Q: The target is a DNA-directed RNA polymerase subunit from saccharomyceta, possibly a single domain of it: MIVFRPFVGEILVGWVSSCTEEGINVKMEFFDDIHIPKSLLFEECSFVPREQAWLWKTEESELYIDTNEKIRFRVEQEIFSNQPPKRPGVEEEEQVHNQVPPYSIIGSCQTDGMGLVSWWE

The starting minibinder is: SMAEYVYRLVRDNLPPVYRKLFKKVFRNLYRKYAGKDEAAMAELYRAVFRFFAKLLRLHARSLARNQ

Computed backbone of the complex, before any changes:
């Protein structure tokens, strides 16, 4: 059994699985519960709803962050979550709206070399 | 040429991590402005130095975060 638990501060590479107004979801070969929130992208980035992508736009350039691109990020936080408690009197309660993963990672792209690998190589 | 001089001047004064990104952006700016007139070339150089300044600010923030 392989246990995936990186250290806070570790630099990892994954693929952009989706972009939303809240940030960027990232997947790796053995772990998919990685999120980079909007607040942990470098400040010049903005979300483009029509493209469903993040954009670093300056007067001089436009650099998109789009799905299936390789992305380098720093591990900022680990989140451990419990299943919702069962309510009294209910034998089996289904979680019909959301499944919260027991372990997830918050990453950042705010320092040199972070963001799309193609930007730097 | 003056454009080559400006490219090399900025490249040589950037942290190495930014050099490939700068090369890509410079190429796109050059394609946009080059070959038109003297005013367009002045706009190219202004854009290049503006971008250079932005990269230096990003680097300074990165150093502050890596303390």
């Amino acid at each position: 059994m392989i246990v995936f638990r990186p250290f806070v501060g570790e630099i990892l590479v994954g693929w952009v699985s989706s972009c939303t107004e809240e940030g960027i979801n990232v997947k790796m070969e053995f772990f998919d519960d990685i999120h980079i929130p909007k607040s942990l992208l470098f400040e010049e980035c903005s979300f483009v709803p029509r493209e469903q992508a993040w954009l670093w736009k300056t007067e001089e350039s436009e650099l998109y962050i789009d799905t299936n691109e390789k992305i380098r990020f720093r591990v900022e936080q680990e989140i451990f979550s419990n299943q919702p408690p069962k309510r009294p009197g209910v034998e089996e309660e289904e979680q019909v709206h959301n499944q919260v993963p027991p372990y997830s990672i918050i990453g950042s792209c705010q320092t040199d070399g972070m963001g799309l690998v193609s930007w730097w190589e | 040429s003056m454009a080559e001089y400006v490219y090399r001047l900025v490249r040589d004064n950037l942290p190495p991590v930014y050099r490939k990104l700068f090369k890509k952006v410079f190429r796109n700016l050059y394609r946009k402005y080059a070959g038109k007139d003297e005013a367009a070339m002045a706009e190219l150089y202004r854009a290049v130095f503006r971008f250079f300044a932005k990269l230096l600010r990003l680097h300074a923030r990165s150093l502050a975060r890596n303390q």

A: All structures and outcomes here are model predictions, not experimental measurements.

Q: Following R50H, how does the binder compare with the starting design, our first template?

A: It is predicted to bind far worse. The binder's Arg50, on helix 3, forms salt bridges with the target's Glu59 and Glu60, and with histidine there the model cannot place the binder reliably. Histidine is shorter and mostly uncharged, so this template may depend on those bridges.

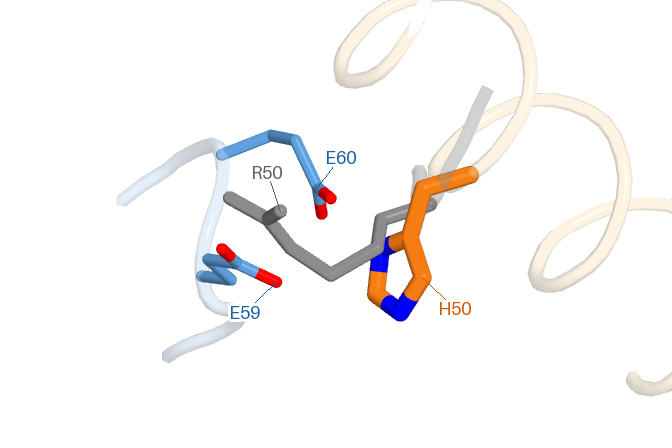
R50H beside the target's Glu59 and Glu60, with the old side chain gray, the new one orange and target residues blue. Here and below, any dashes link polar atoms that lie close in one sampled model; the text follows the consensus of the predictions, so the two can differ.

Q: How does the L21N/R61A variant compare in affinity?

A: Its predicted affinity falls far short of the template's. Leu21, on helix 2, rests against the target's Trp56 and Trp120, while Arg61 pairs with the target's Glu43 and Glu44. Polar asparagine is an unlikely partner for those rings and alanine has no charge, so either could explain why no clear binding mode remains.

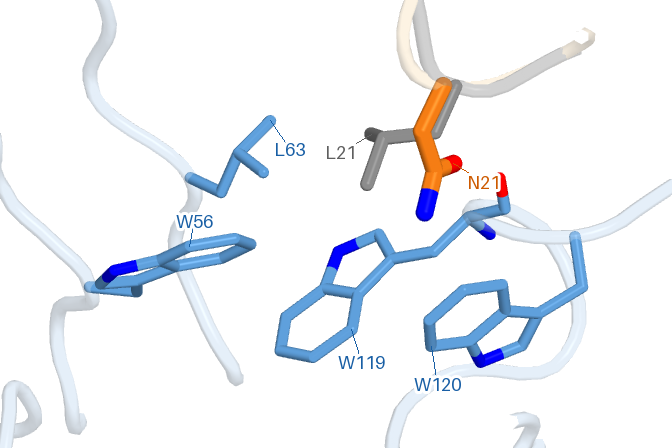
L21N laid onto the earlier design's pose, near the target's Trp56 and Trp120.

Q: What about L29S/R65N? Is it worth making?

A: Probably not; binding is predicted to fall steeply. Leu29 lies against the target's Glu60, and Arg65 along its Gln110 and Thr111. Both replacements are shorter and may give up that packing, though the complex is too uncertain to tell.

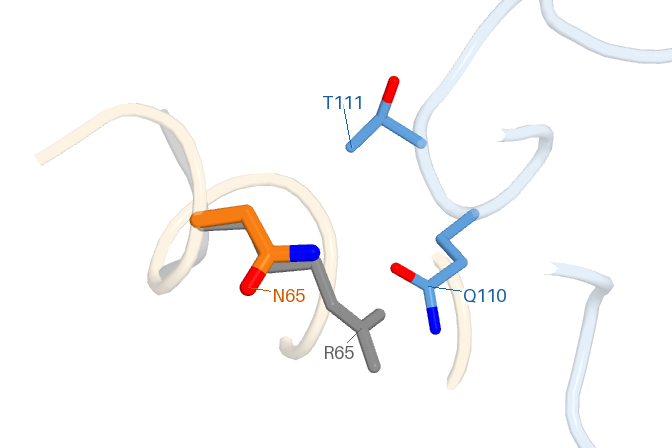
R65N near the target's Gln110 and Thr111.

Q: After Y18K/V25E/K54Y, how well does the binder bind?

A: Far worse than the template, by prediction, and without a dependable pose. Tyr18 hydrogen-bonds to the target's Asp112 and touches its Trp120, Val25 meets its Ser61, and Lys54 forms a salt bridge with its Glu60. Removing a positive charge and adding a negative one near an acidic loop may hurt, as may losing Tyr18's ring.

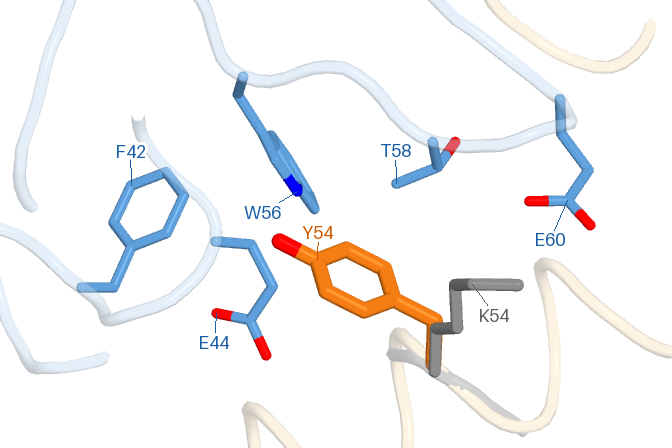
K54Y laid onto the earlier design's pose, near the target's Trp56, Thr58 and Glu60.

Q: Where does R50K/L58I/R65S stand against the template?

A: Well below it in predicted affinity. Lysine keeps Arg50's charge but has less reach, isoleucine reshapes Leu58's contact with the target's Trp56, and serine drops most of Arg65's length. No convincing complex emerges, and the three effects cannot be separated.

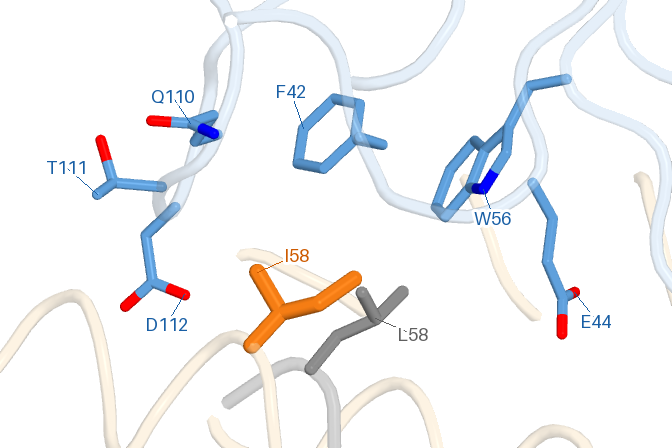
L58I near the target's Phe42 and Trp56.

Q: Would V17I/L55Q be worthwhile?

A: Probably not; a large loss of binding is expected, with the binder's placement in doubt. Val17 sits against the target's Asp112, where isoleucine adds bulk. Leu55 only grazes the target's Trp56, so the contacts explain little; perhaps glutamine disturbs the packing between the binder's own helices.

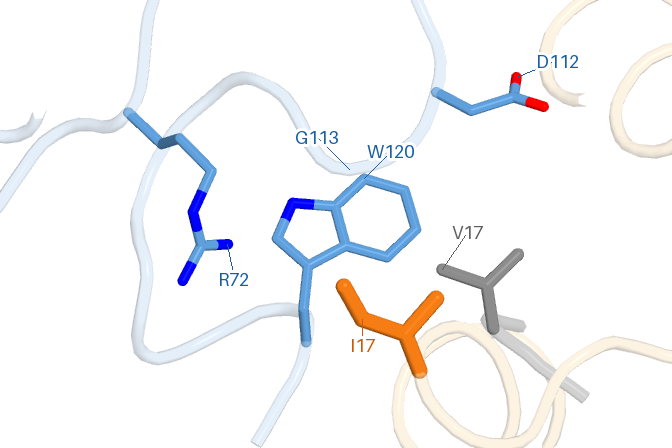
V17I near the target's Asp112, Gly113 and Trp120.

Q: Following K24Y/L29N/S62R, how does binding compare?

A: It is modelled as far weaker, with no settled pose. Lys24 hydrogen-bonds to the target backbone at Ser118 and Glu121, Leu29 touches the target's Glu60, and little Ser62 bonds to the backbone of its Asp112. Tyrosine lacks lysine's flexible amine and arginine may not fit at 62, but no single cause is isolated.

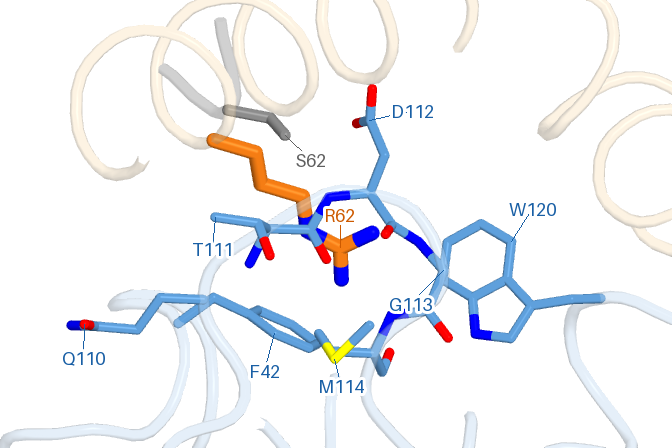
S62R laid onto the earlier design's pose, near the target's Thr111 and Asp112.

Q: How does the K20N variant compare in affinity?

A: It is predicted to outperform the template. Lys20, on helix 2, simply leans on the target's Trp120 and Glu121. Asparagine keeps the Glu121 contact and hydrogen-bonds to the Trp120 backbone, so a short amide seems to suit this end of the target chain better than a long charged group. This variant becomes the template.

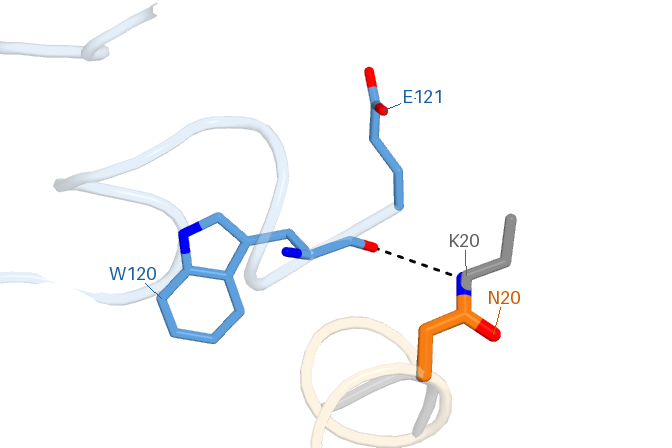
K20N beside the target's Trp120 and Glu121.

Q: Is E38P/K54L/L58P worth making?

A: Probably not; predicted binding drops sharply and the pose becomes unreliable. Glu38 has no lasting target contact, but Lys54 now pairs with the target's Glu59 and Glu60, and Leu58 lies on its Phe42 and Trp56. Beyond changing those side chains, the prolines may distort helix 3, since proline cannot donate a backbone hydrogen bond.

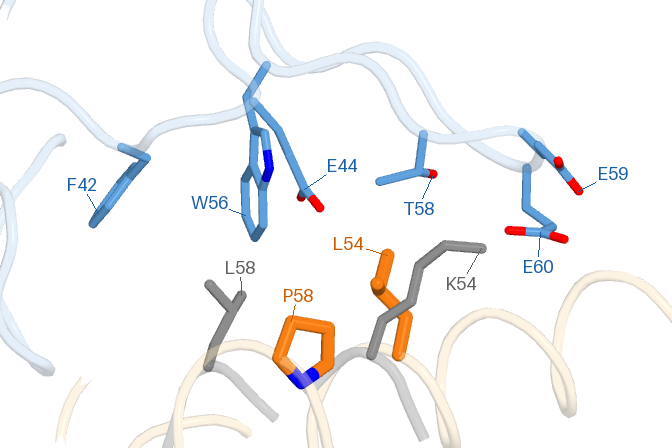
K54L and L58P near the target's Phe42, Trp56, Glu59 and Glu60.

Q: With R65K, how does the binder compare?

A: It is predicted to bind comparably. Lysine lies along the target's Gln110 and Thr111 just as arginine does, suggesting that either long, positive side chain serves. The template keeps Arg65.

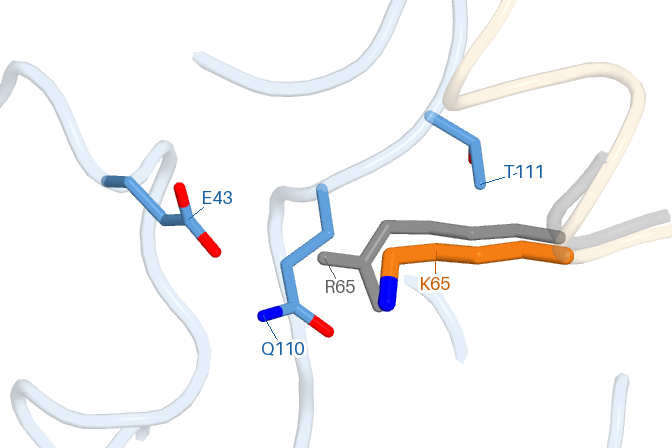
R65K near the target's Gln110 and Thr111.

Q: How does K54R/R61N measure up?

A: It falls short of the template in predicted affinity. Arg54 keeps lysine's contacts with the target's Thr58 and Glu60, but trades the Glu59 salt bridge for one with Glu44. Asn61 loses arginine's bridge to Glu44 and only brushes Glu43. The new pairing apparently does not make up for those losses.

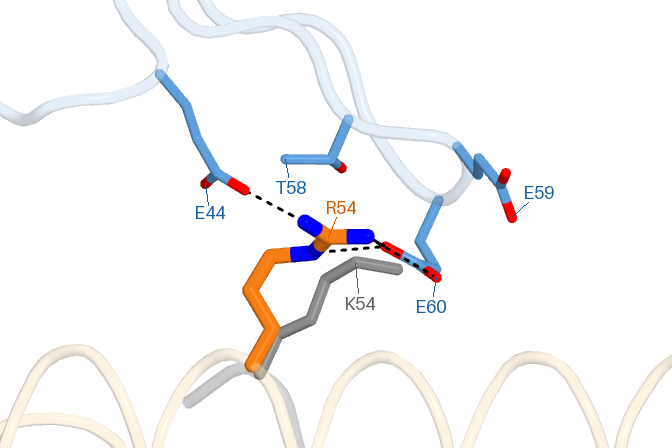
K54R among the target's Glu44, Thr58, Glu59 and Glu60.

Q: Is there a case for N20K/F51H/S62R?

A: Probably not; binding is predicted to be much weaker, and no credible pose is found. This undoes Asn20's backbone hydrogen bond, makes Phe51 more polar where it meets the target's Glu60, and again puts arginine in Ser62's snug site. The starting design docks with Lys20, so the other two substitutions are likelier causes.

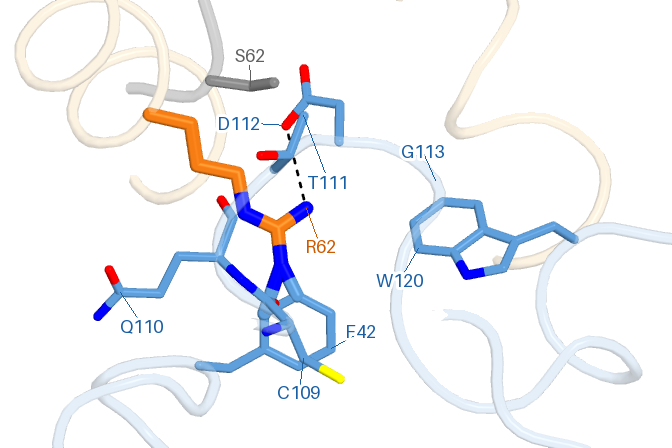
S62R near the target's Thr111, Asp112 and Gly113.

Q: Following V25R, how does binding compare?

A: It is predicted to be far worse. Val25 nestles against the target's Glu60 and Ser61, and arginine leaves the docking unresolved despite the nearby negative charge. The site may need something compact and nonpolar, which would also fit the earlier variant containing V25E.

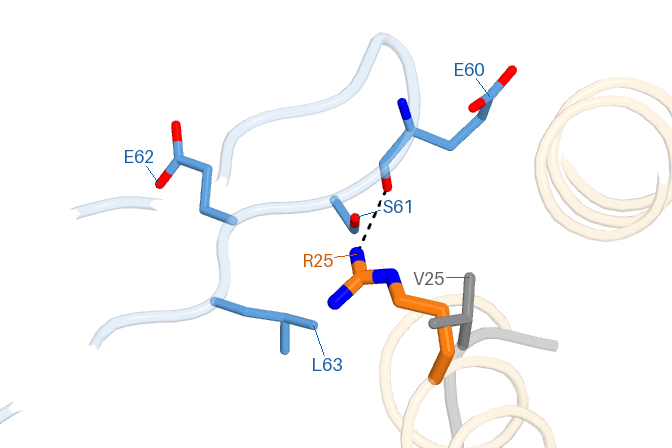
V25R beside the target's Glu60, Ser61 and Glu62.

Q: How does the E4D/V10L variant compare in affinity?

A: It outperforms the template in the predictions. Both positions are on helix 1, and neither holds a steady target contact before or after. Elsewhere, Leu21 gains contact with the target's Leu63 and Val25 loses contact with its Ser61. A small repacking of the binder is possible, but the contacts give no clear explanation. Both substitutions join the template.

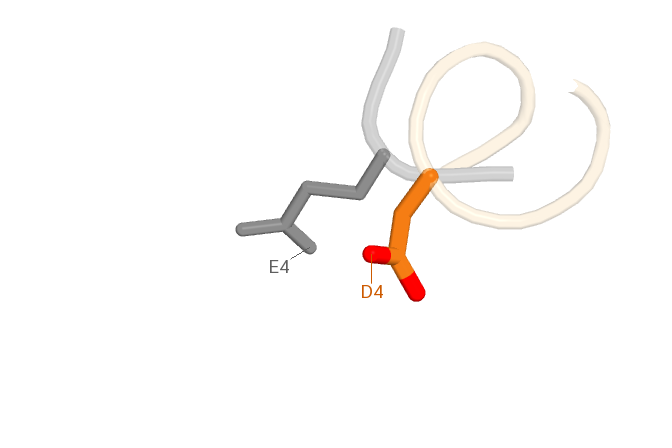
E4D, with no target residue close enough to be drawn.

Q: Would R50K/H59N be worth it?

A: Probably not; a steep fall in binding is expected, with no trustworthy pose. The binder's His59 presses against the target's Asp112 and hydrogen-bonds to it, which smaller asparagine may not manage. Lysine could also alter Arg50's salt bridges, so the cause remains open.

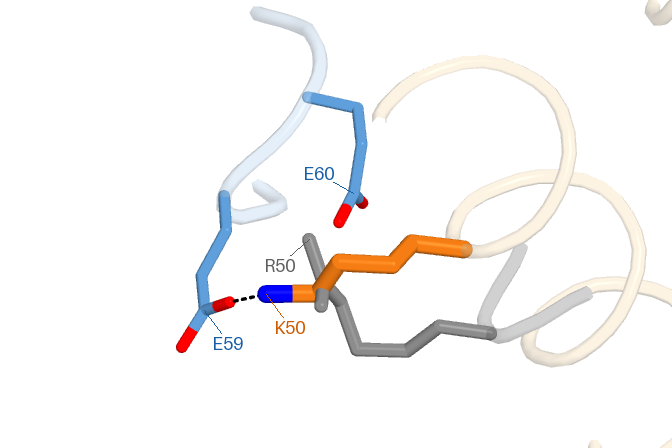
R50K near the target's Glu59 and Glu60.

Q: After N20Y/A47R, how well does the binder bind?

A: Far worse, the model predicts, and its position is uncertain. Tyrosine removes the amide that bonds to the target's Trp120 backbone. Ala47 scarcely reaches the target's Glu60, and arginine there might crowd the interface instead of pairing with it.

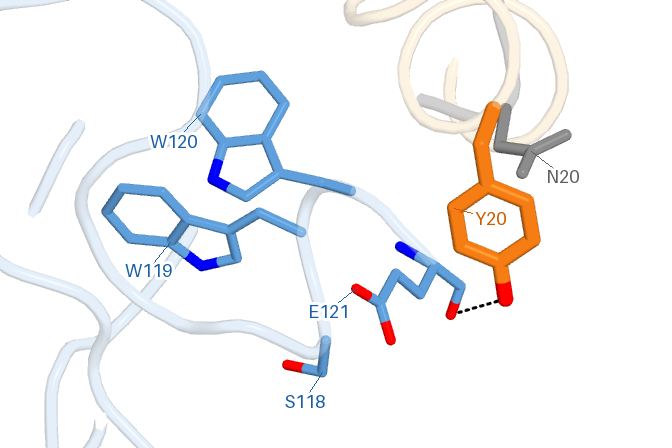
N20Y near the target's Trp120 and Glu121.

Q: Where does K24R/R50A/H59F stand?

A: Far below the template in predicted affinity, with no well-defined complex. Arginine changes the group that Lys24 offers the target backbone, alanine removes Arg50's salt bridges, and phenylalanine cannot make His59's hydrogen bond to the target's Asp112. Any of these polar changes may contribute.

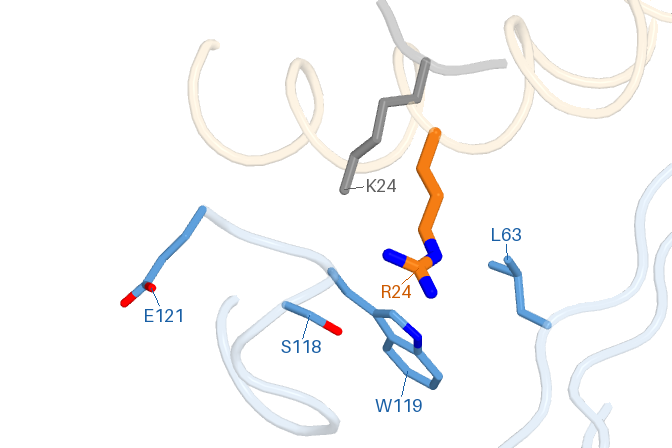
K24R near the target's Ser118 and Glu121.

Q: Is R50F/L58F/R65E worth making?

A: Probably not; predicted binding falls heavily and the docking is unclear. Arg50's salt bridges go, a bulkier ring replaces Leu58 against the target's Trp56, and glutamate replaces Arg65, which here hydrogen-bonds to the target's Gln110. Helix 3 also becomes much less positive, plausibly a poor match for this acidic surface.

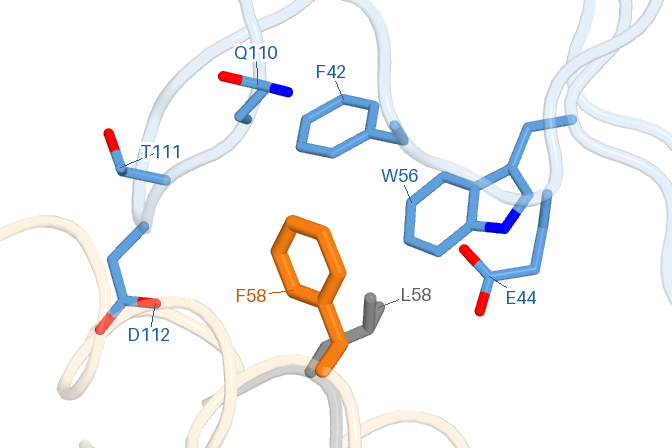
L58F near the target's Phe42 and Trp56.

Q: Following R11Y/R50H/K54F, how does the binder compare?

A: It is predicted to bind better, and becomes the template. Position 11 stays off the interface. His50 still lies against the target's Glu59 and Glu60, with a hydrogen bond to Glu60 instead of salt bridges. Phe54 gives up lysine's bridges and spreads over the target's Glu44, Trp56 and Thr58. The binder's Arg46 now pairs with the target's Glu59, while Leu21 loses contact with Leu63.

R50H alone is strongly unfavorable in the first step, so context matters. Aromatic packing and the Arg46 bridge may compensate here, but no substitution can be credited separately.

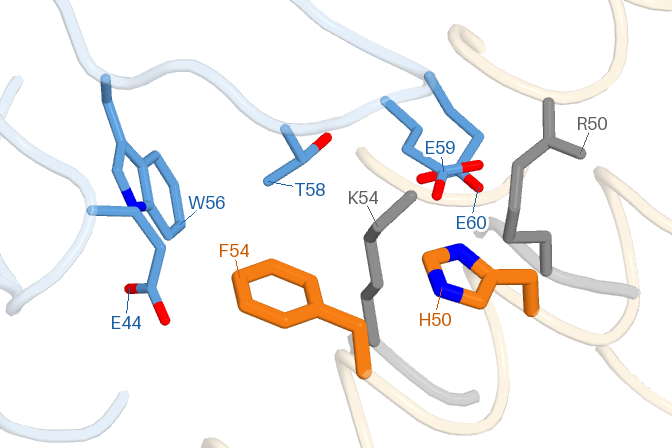
R50H and K54F beside the target's Glu44, Trp56, Thr58, Glu59 and Glu60.

Q: Which design is best overall?

A: This last template, E4D/V10L/R11Y/K20N/R50H/K54F, has a confidently modelled interface and is predicted to bind far better than the start: SMADYVYRLLYDNLPPVYRNLFKKVFRNLYRKYAGKDEAAMAELYRAVFHFFAFLLRLHARSLARNQ

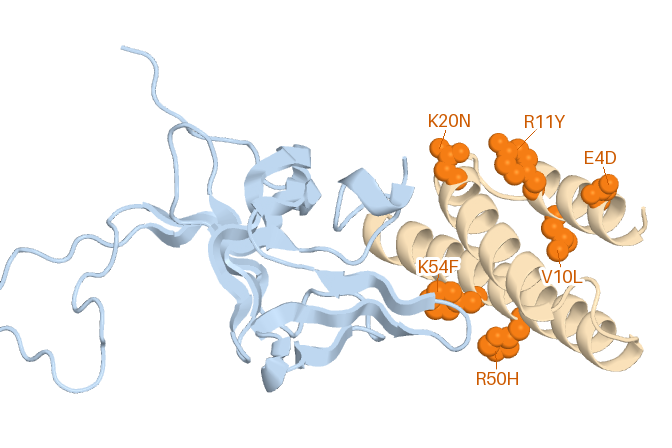
The final complex, with the target pale blue, the binder pale orange and side chains that differ from the start as orange spheres.

Q: What does this target want from a binder?

A: The predictions favor nonpolar packing on the target's Phe42, Trp56 and Trp120, supplied by Leu21, Phe54 and Leu58. Around that, they favor well-placed hydrogen bonds: Asn20 and Lys24 to the backbone at the target's chain end, and Tyr18, His59 and a small Ser62 to its Asp112, with Val17 alongside.

The target's acidic loops suit Arg46 and Arg61 as charged partners, with His50 bonding to Glu60 and Val25, Leu29 and Phe51 packed around it. Position 65 takes arginine or lysine.

The predictions argue against arginine at 25 and against giving up Arg50's salt bridges without compensation. Prolines in helix 3, bulk at 62 and polar replacements for Leu21 or Leu29 also look risky, though that evidence comes only from combined substitutions.